The target was the putative Se/S carrier protein-like domain-containing protein from Bacillota, or possibly one domain of it.

Target sequence: MNLDSYYVATFYSTNYALKCEKILKTKNLNIKLIPVPRQVSSNCGLAARFSPECLSIFLDLCKEGTIEVEGVYSVEKDGKSLTFTELDLT

Starting minibinder sequence: GPSLSPGELAELKKDFKILAKAQKDDPEESIEDSLEIGIAEGLADLYADLLIENFPKHKKYVKKKKKELEAAAASQ

Folding the sequences together gives this model.
């Protein structure tokens, strides 16, 4: 899949990443674990990637405490480069 | 170019093992996403090697996708 933009969520540990994936699979949300991009500061080497249509639901799940994330970034592709912008979750 | 310390490489190897276990049933999208990141970071060969190690049944897929994604990135 070559999306022009997508989102990446980071986690406090690999257990949080695995829990997030498991929960979201039960909710039929299409997210995938990826190695965390080295440009992103994270306590965990795994991140979750998801498409823009999942963002609103993903953020609602974060606000209600169903999933716990360290941060969420928008990712934009520019040729072979990726640009990461951290979202304000407050 | 970017390089990894031995500690960074060890952590990356652990992360790929965990990824492979989590994605064993539907690995192709995760392989493609990982390659895309590896290309963007200048680590495409390393990421491809780690993917082949952890998804050995997809060796040909990894090699094919790496070439396709590198060609697409170069054309932009």
């Amino acid at each position: 899949m070559n999306l022009d933009s997508y989102y990446v969520a980071t986690f406090y540990s690999t257990n949080y990443a695995l829990k997030c994936e498991k929960i979201l699979k039960t909710k039929n949300l299409n997210i995938k674990l990826i190695p965390v991009p080295r440009q992103v500061s994270s306590n965990c080497g795994l991140a979750a990637r998801f498409s823009p249509e999942c963002l609103s639901i993903f953020l609602d799940l974060c606000k209600e405490g169903t999933i716990e994330v360290e941060g969420v970034y928008s990712v934009e592709k520019d040729g072979k480069s990726l640009t990461f912008t951290e979202l304000d979750l407050t | 170019g970017p390089s990894l310390s031995p500690g960074e490489l060890a952590e990356l190897k652990k992360d790929f093992k965990i990824l492979a276990k989590a994605q064993k049933d539907d690995p192709e999208e995760s392989i493609e996403d990982s390659l895309e990141i590896g290309i963007a970071e200048g680590l495409a060969d390393l990421y491809a090697d780690l993917l082949i190690e952890n998804f050995p049944k997809h060796k040909k897929y990894v090699k094919k996708k790496k070439k396709e994604l590198e060609a697409a990135a170069a054309s932009q």

All structures and effects on binding described here were predicted by computer, not measured in a laboratory.

In the first trial, binder I18 was replaced with proline (I18→P), and predicted engagement of the target waned. In helix 1, the isoleucine had rested against target T14, L18 and L46, whereas the variant could not be placed on the target with confidence. Proline offers less nonpolar surface and lacks the backbone NH that a helix needs, so both packing and helix shape may have suffered.

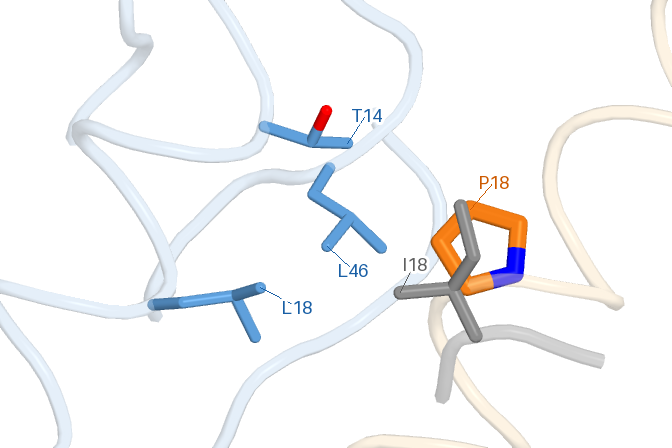
I18→P beside target T14, L18 and L46, with the old side chain in gray, the new one in orange and the target's residues in blue. The close-ups each come from a single predicted structure, whose polar contacts are dashed; the text goes by what most predictions agree on, which may be fewer bonds.

The predicted effect of E41→L, in binder helix 2, was severely detrimental. The glutamate had lain against target loop residues P37 and R38 and formed a hydrogen bond to the R38 backbone. Leucine's side chain cannot make such a bond, which may explain why no reliable bound arrangement emerged.

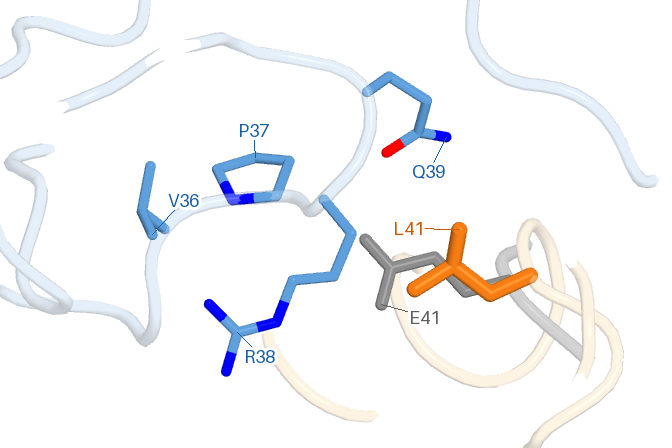
E41→L with target V36, P37, R38 and Q39.

With E36→L, also in helix 2, engagement was expected to be greatly impaired. Binder E36 had formed a salt bridge with target K77, and without it the modelled complex became uncertain. An uncharged leucine leaves the lysine without its partner, suggesting that this charge pair helped to position the helix.

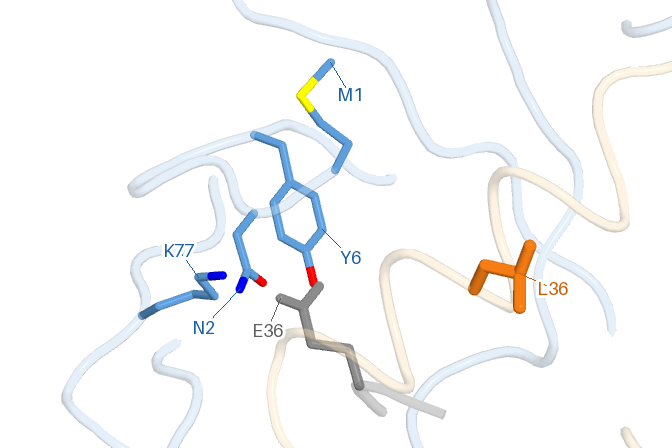
The E36→L variant overlaid on the earlier design's pose, with target M1, N2, Y6 and K77.

Predicted binding after E41→W was far weaker. The glutamate's contacts with target P37 and R38 again gave way to an unreliable placement. Tryptophan has a large packing surface, but its ring NH donates hydrogen bonds where a carboxylate accepts them, so extra bulk apparently could not stand in for the lost chemistry.

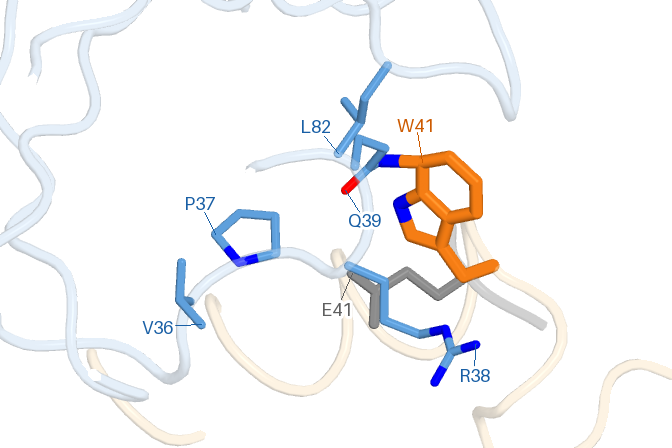
E41→W with target V36 through Q39 and L82.

Binding to the target after I18→K was reduced in the prediction, and the binder's position on the target was left in doubt. Lysine suits a helix, but it brought a charge to the site where isoleucine had met target T14, L18 and L46. Together with the proline result, this suggested that the largely nonpolar patch needed a well-fitting hydrophobic partner.

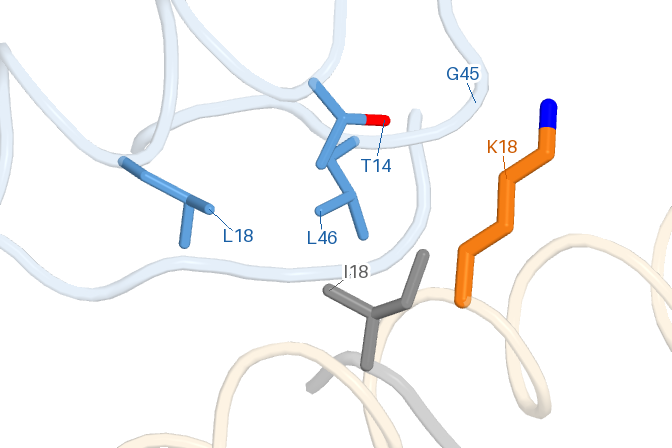
I18→K with target T14, L18, G45 and L46.

For D15→Q, in helix 1, computed affinity was diminished relative to the running best, still the starting design. The aspartate had sat against target G45, and the longer, neutral glutamine reached both G45 and L46. The added contact did not account for the decline, although losing the negative charge might have contributed.

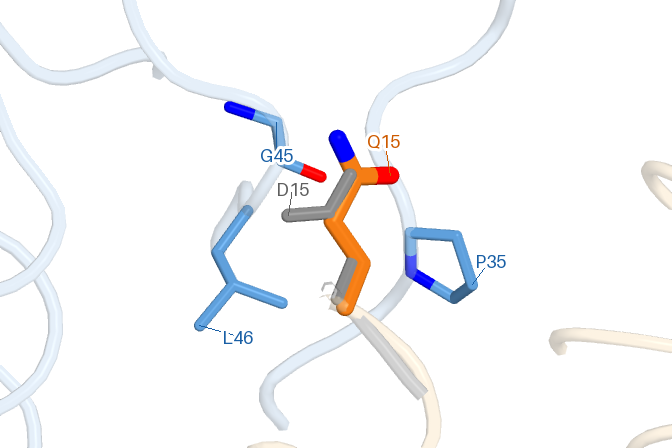
D15→Q with target P35, G45 and L46.

Modelled engagement by the E8→D variant persisted essentially unchanged. At this helix 1 position, both glutamate and aspartate formed a salt bridge with target R38. The long, flexible arginine could presumably accommodate an acid one carbon shorter. With no clear gain, the binder kept E8.

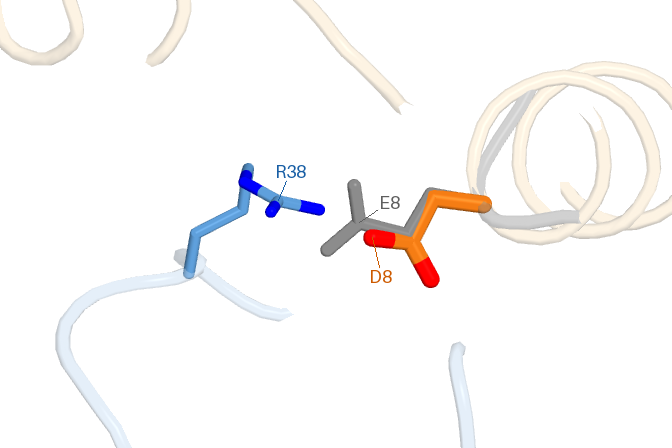
E8→D with target R38.

The effect of E41→I on predicted binding was strongly detrimental. The glutamate's hold on target P37 and R38 was not replaced by any dependable binding arrangement. Like leucine and tryptophan, isoleucine cannot accept a hydrogen bond through its side chain, which strengthened the inference that this loop required more than nonpolar packing.

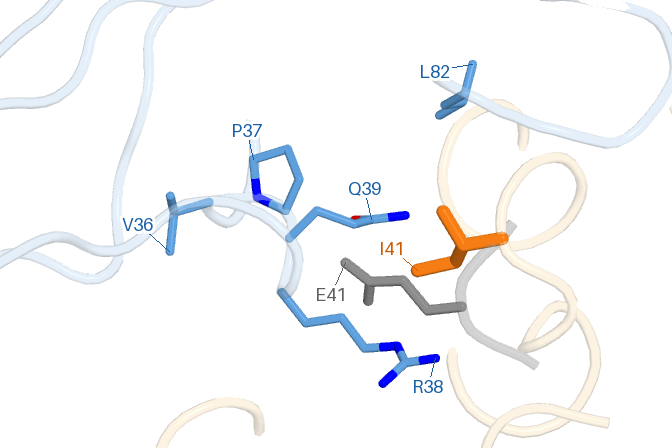
E41→I with target V36 through Q39 and L82.

With A40→G, in helix 2, the binder was expected to preserve its engagement. Alanine's methyl group had touched target L82, while glycine only grazed target K80. The small hydrophobic contact therefore seemed dispensable, but removing it brought no advantage, and A40 stayed.

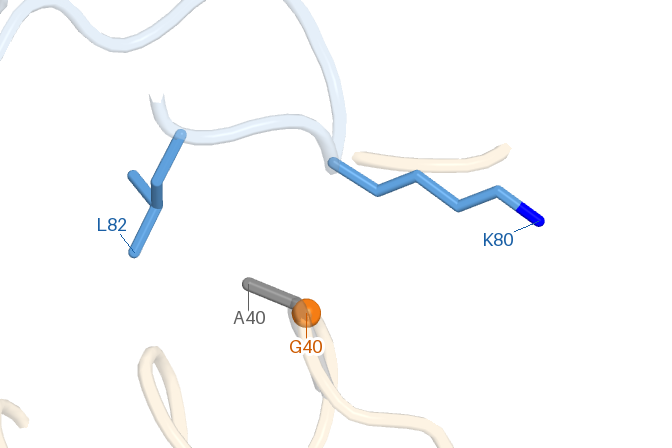
A40→G with target K80 and L82.

Computed binding after A73→Q was about the same. The alanine, in helix 4, had rested on target K80, whereas glutamine made only glancing contact with G79 and K80. This loop probably lay at the rim of the interface, where a longer polar side chain could extend into solvent. The replacement was not kept.

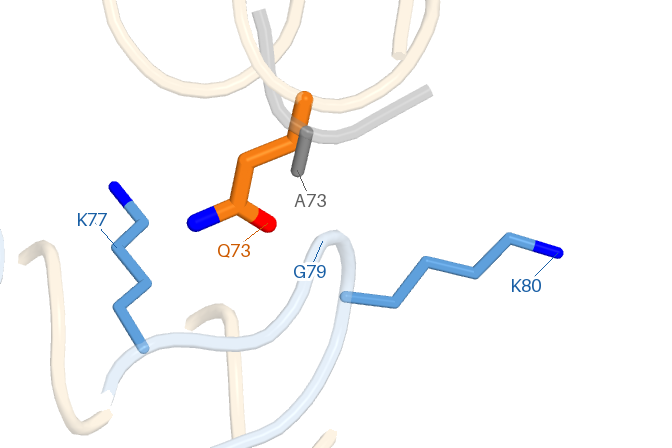
A73→Q with target K77, G79 and K80.

Binding to the target after E32→K was predicted to improve. The binder's glutamate, in helix 2, had only brushed target M1 and N2, and the lysine made no persistent contact with the target, so direct contacts did not explain the gain. Removing one acid from a stretch rich in them may have eased repulsion within the binder. This variant became the running best.

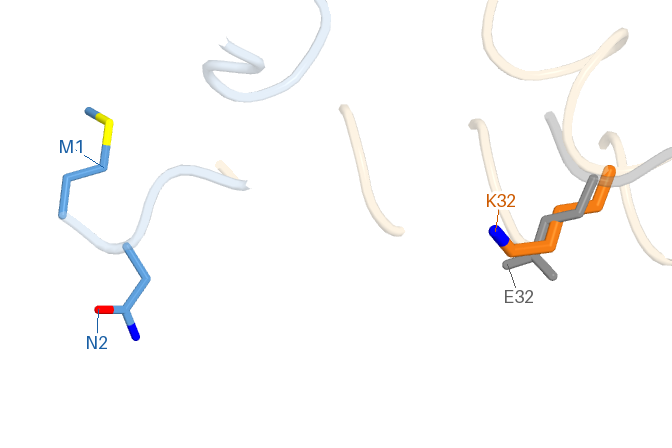
Binder E32→K with target M1 and N2.

For D15→N, predicted affinity fell below that of the running best. Asparagine lay against target G45 just as aspartate had. Since the two are nearly identical in size, this result and the earlier one with glutamine pointed to a role for the carboxylate, although no salt bridge was seen at this position.

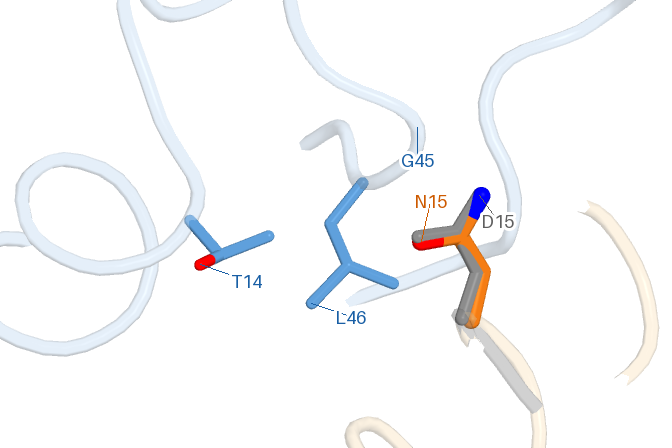
D15→N with target T14, G45 and L46.

Engagement by the I39→V variant intensified in the prediction. The helix 2 isoleucine had leaned on target K80, but the smaller valine had no lasting target contact. Elsewhere, binder D15 gained contact with target L46, and binder L19 with target I34 and L46. Binder Q23 lost its hydrogen bond to target E21, and binder D33 lost contact with target I34.

Trimming the side chain may have allowed helix 1 to settle more closely onto the target's hydrophobic surface. I39→V joined E32→K in the running best.

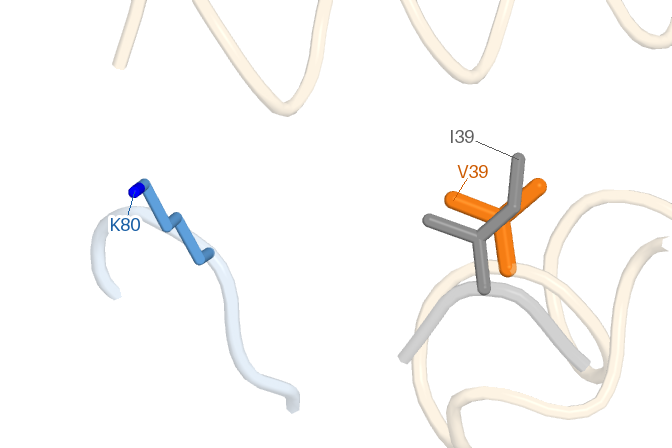
I39→V with target K80.

The computed effect of I37→A was highly detrimental. In helix 2, isoleucine had covered target I34 and P37, whereas alanine scarcely reached I34. Binder I18 also lost contact with target L18, and binder Q23 lost its contact with target K32 and its hydrogen bond to the target L33 backbone.

A restored bond from Q23 to target E21 and a new contact between binder D33 and target K32 did not compensate. The large side chain at position 37 appeared to be an anchor that also kept helix 1 in place.

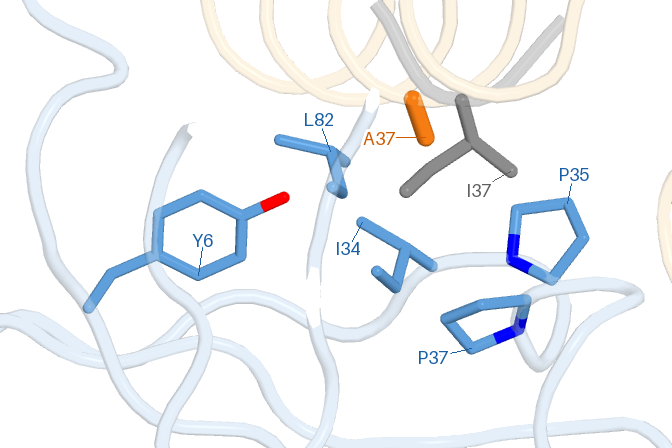
Binder I37→A with target Y6, I34, P35, P37 and L82.

With Q76→G, engagement was expected to be largely preserved. The glutamine, at the binder's C terminus, had rested against target G79, and glycine made only faint contact with G79 and K80. Chain ends are often mobile, so this side chain probably contributed little. The running best retained Q76.

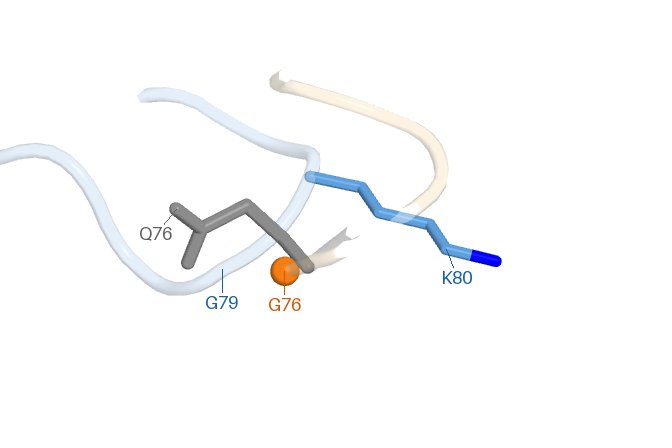
Q76→G with target G79 and K80.

Predicted binding after D15→L was weaker. Leucine kept the aspartate's contacts with target G45 and L46 and added P35. Binder E11 and L12 now reached target C44, and binder L19 reached P35, but the contacts of binder I18 with target L46, L19 with target I34, and Q23 with target K32 disappeared.

Leucine seemed to shift helix 1 at its neighbors' expense. It also removed the negative charge, the feature common to all the replacements tried here.

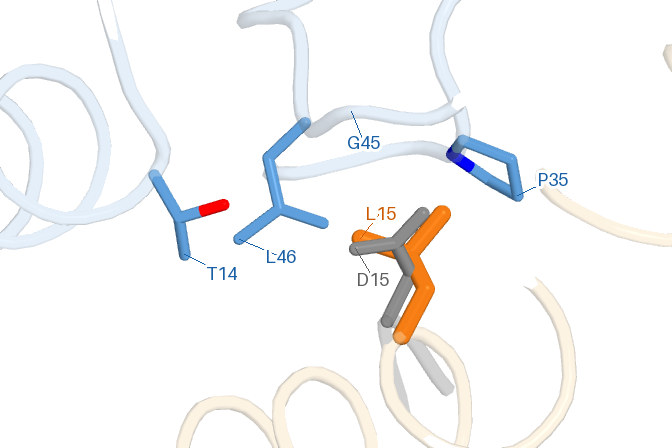
D15→L with target T14, P35, G45 and L46.

Modelled binding to the target after Q23→N improved. The helix 1 glutamine had lain against target K32 and L33 and hydrogen-bonded to the L33 backbone. Asparagine kept that bond and the K32 contact, while neighboring binder A22 took over the packing against L33. The shorter amide may have made the same bond with less flexibility to lose, while letting the helix approach more closely. Q23→N was carried into the running best.

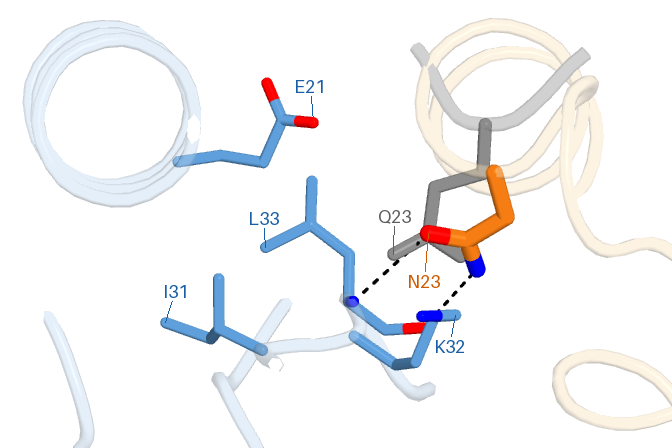
Q23→N with target E21, I31, K32 and L33.

For E41→T, predicted affinity was diminished compared with the running best. Threonine only skimmed target R38 and Q39, giving up the glutamate's contact with P37 and its bond to the R38 backbone. The penalty was milder than with the hydrophobic replacements, though those had been made in an earlier design. Polarity alone seemed insufficient without glutamate's reach or charge.

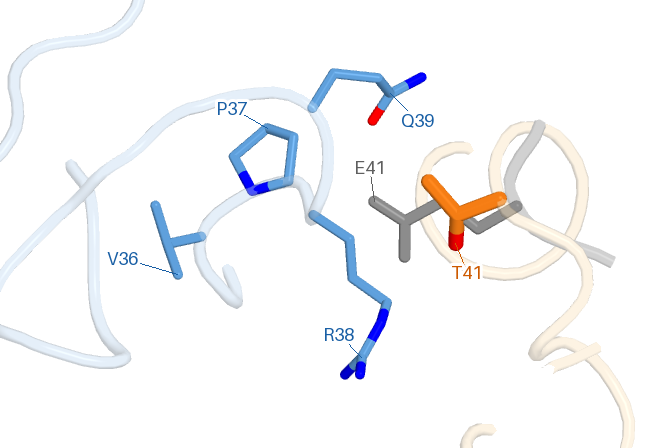
E41→T with target V36, P37, R38 and Q39.

Computed engagement by the binder's K32→A variant remained about the same. The lysine had sat near the similarly charged target R49, while alanine had no consistent target contact. That alanine served equally well suggested that the earlier gain came from removing glutamate rather than from adding a positive charge. The lysine was retained.

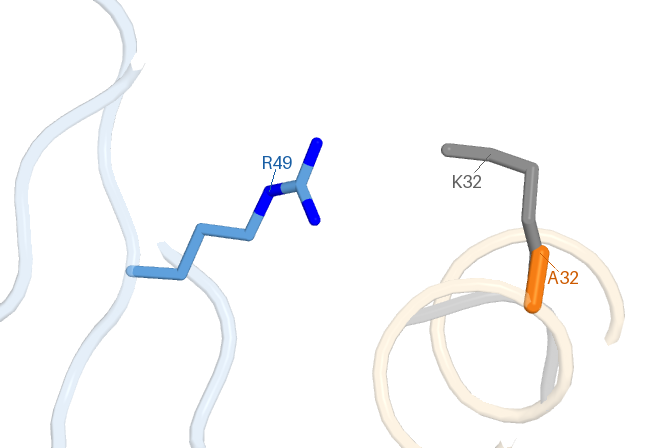
Binder K32→A with target R49.

The best design overall combined Q23→N, E32→K and I39→V. It was predicted to bind far better than the starting design, and its interface was modelled with confidence.

Final sequence: GPSLSPGELAELKKDFKILAKANKDDPEESIKDSLEIGVAEGLADLYADLLIENFPKHKKYVKKKKKELEAAAASQ

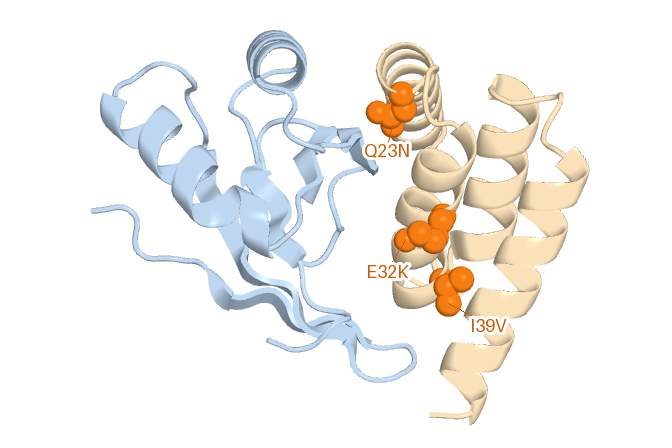
The whole final complex, with the target in pale blue, the binder in pale orange and the side chains that differ from the start as orange spheres.

Taken together, the predictions favored firm hydrophobic packing by helices 1 and 2. Binder I18 covered target T14, L18 and L46, and binder I37 covered target I34 and P37. Proline or lysine at position 18 and alanine at 37 were replacements to avoid. Binder F16, L19, S34 and Y47 gathered around target P35, although their importance was not tested.

Around this core, the predictions favored particular polar groups. Binder E41 bonded to the target R38 backbone, and E36 paired with target K77 and, in the final design, also with R49 and Y6. Hydrophobic replacements at either position were especially costly. Aspartate was preferred at binder position 15, even over residues that touched more of the target, and asparagine at 23 suited the target L33 backbone. Binder D26 and D33, also untested, supplied salt bridges to target K32 and R49.

At the margins, the predictions favored valine over isoleucine at binder position 39 and lysine or alanine over glutamate at 32, while positions 8, 40, 73 and 76 tolerated the changes tried. The favored binder thus kept its hydrophobic anchors and well-placed acids, and avoided trading those acids for extra nonpolar surface.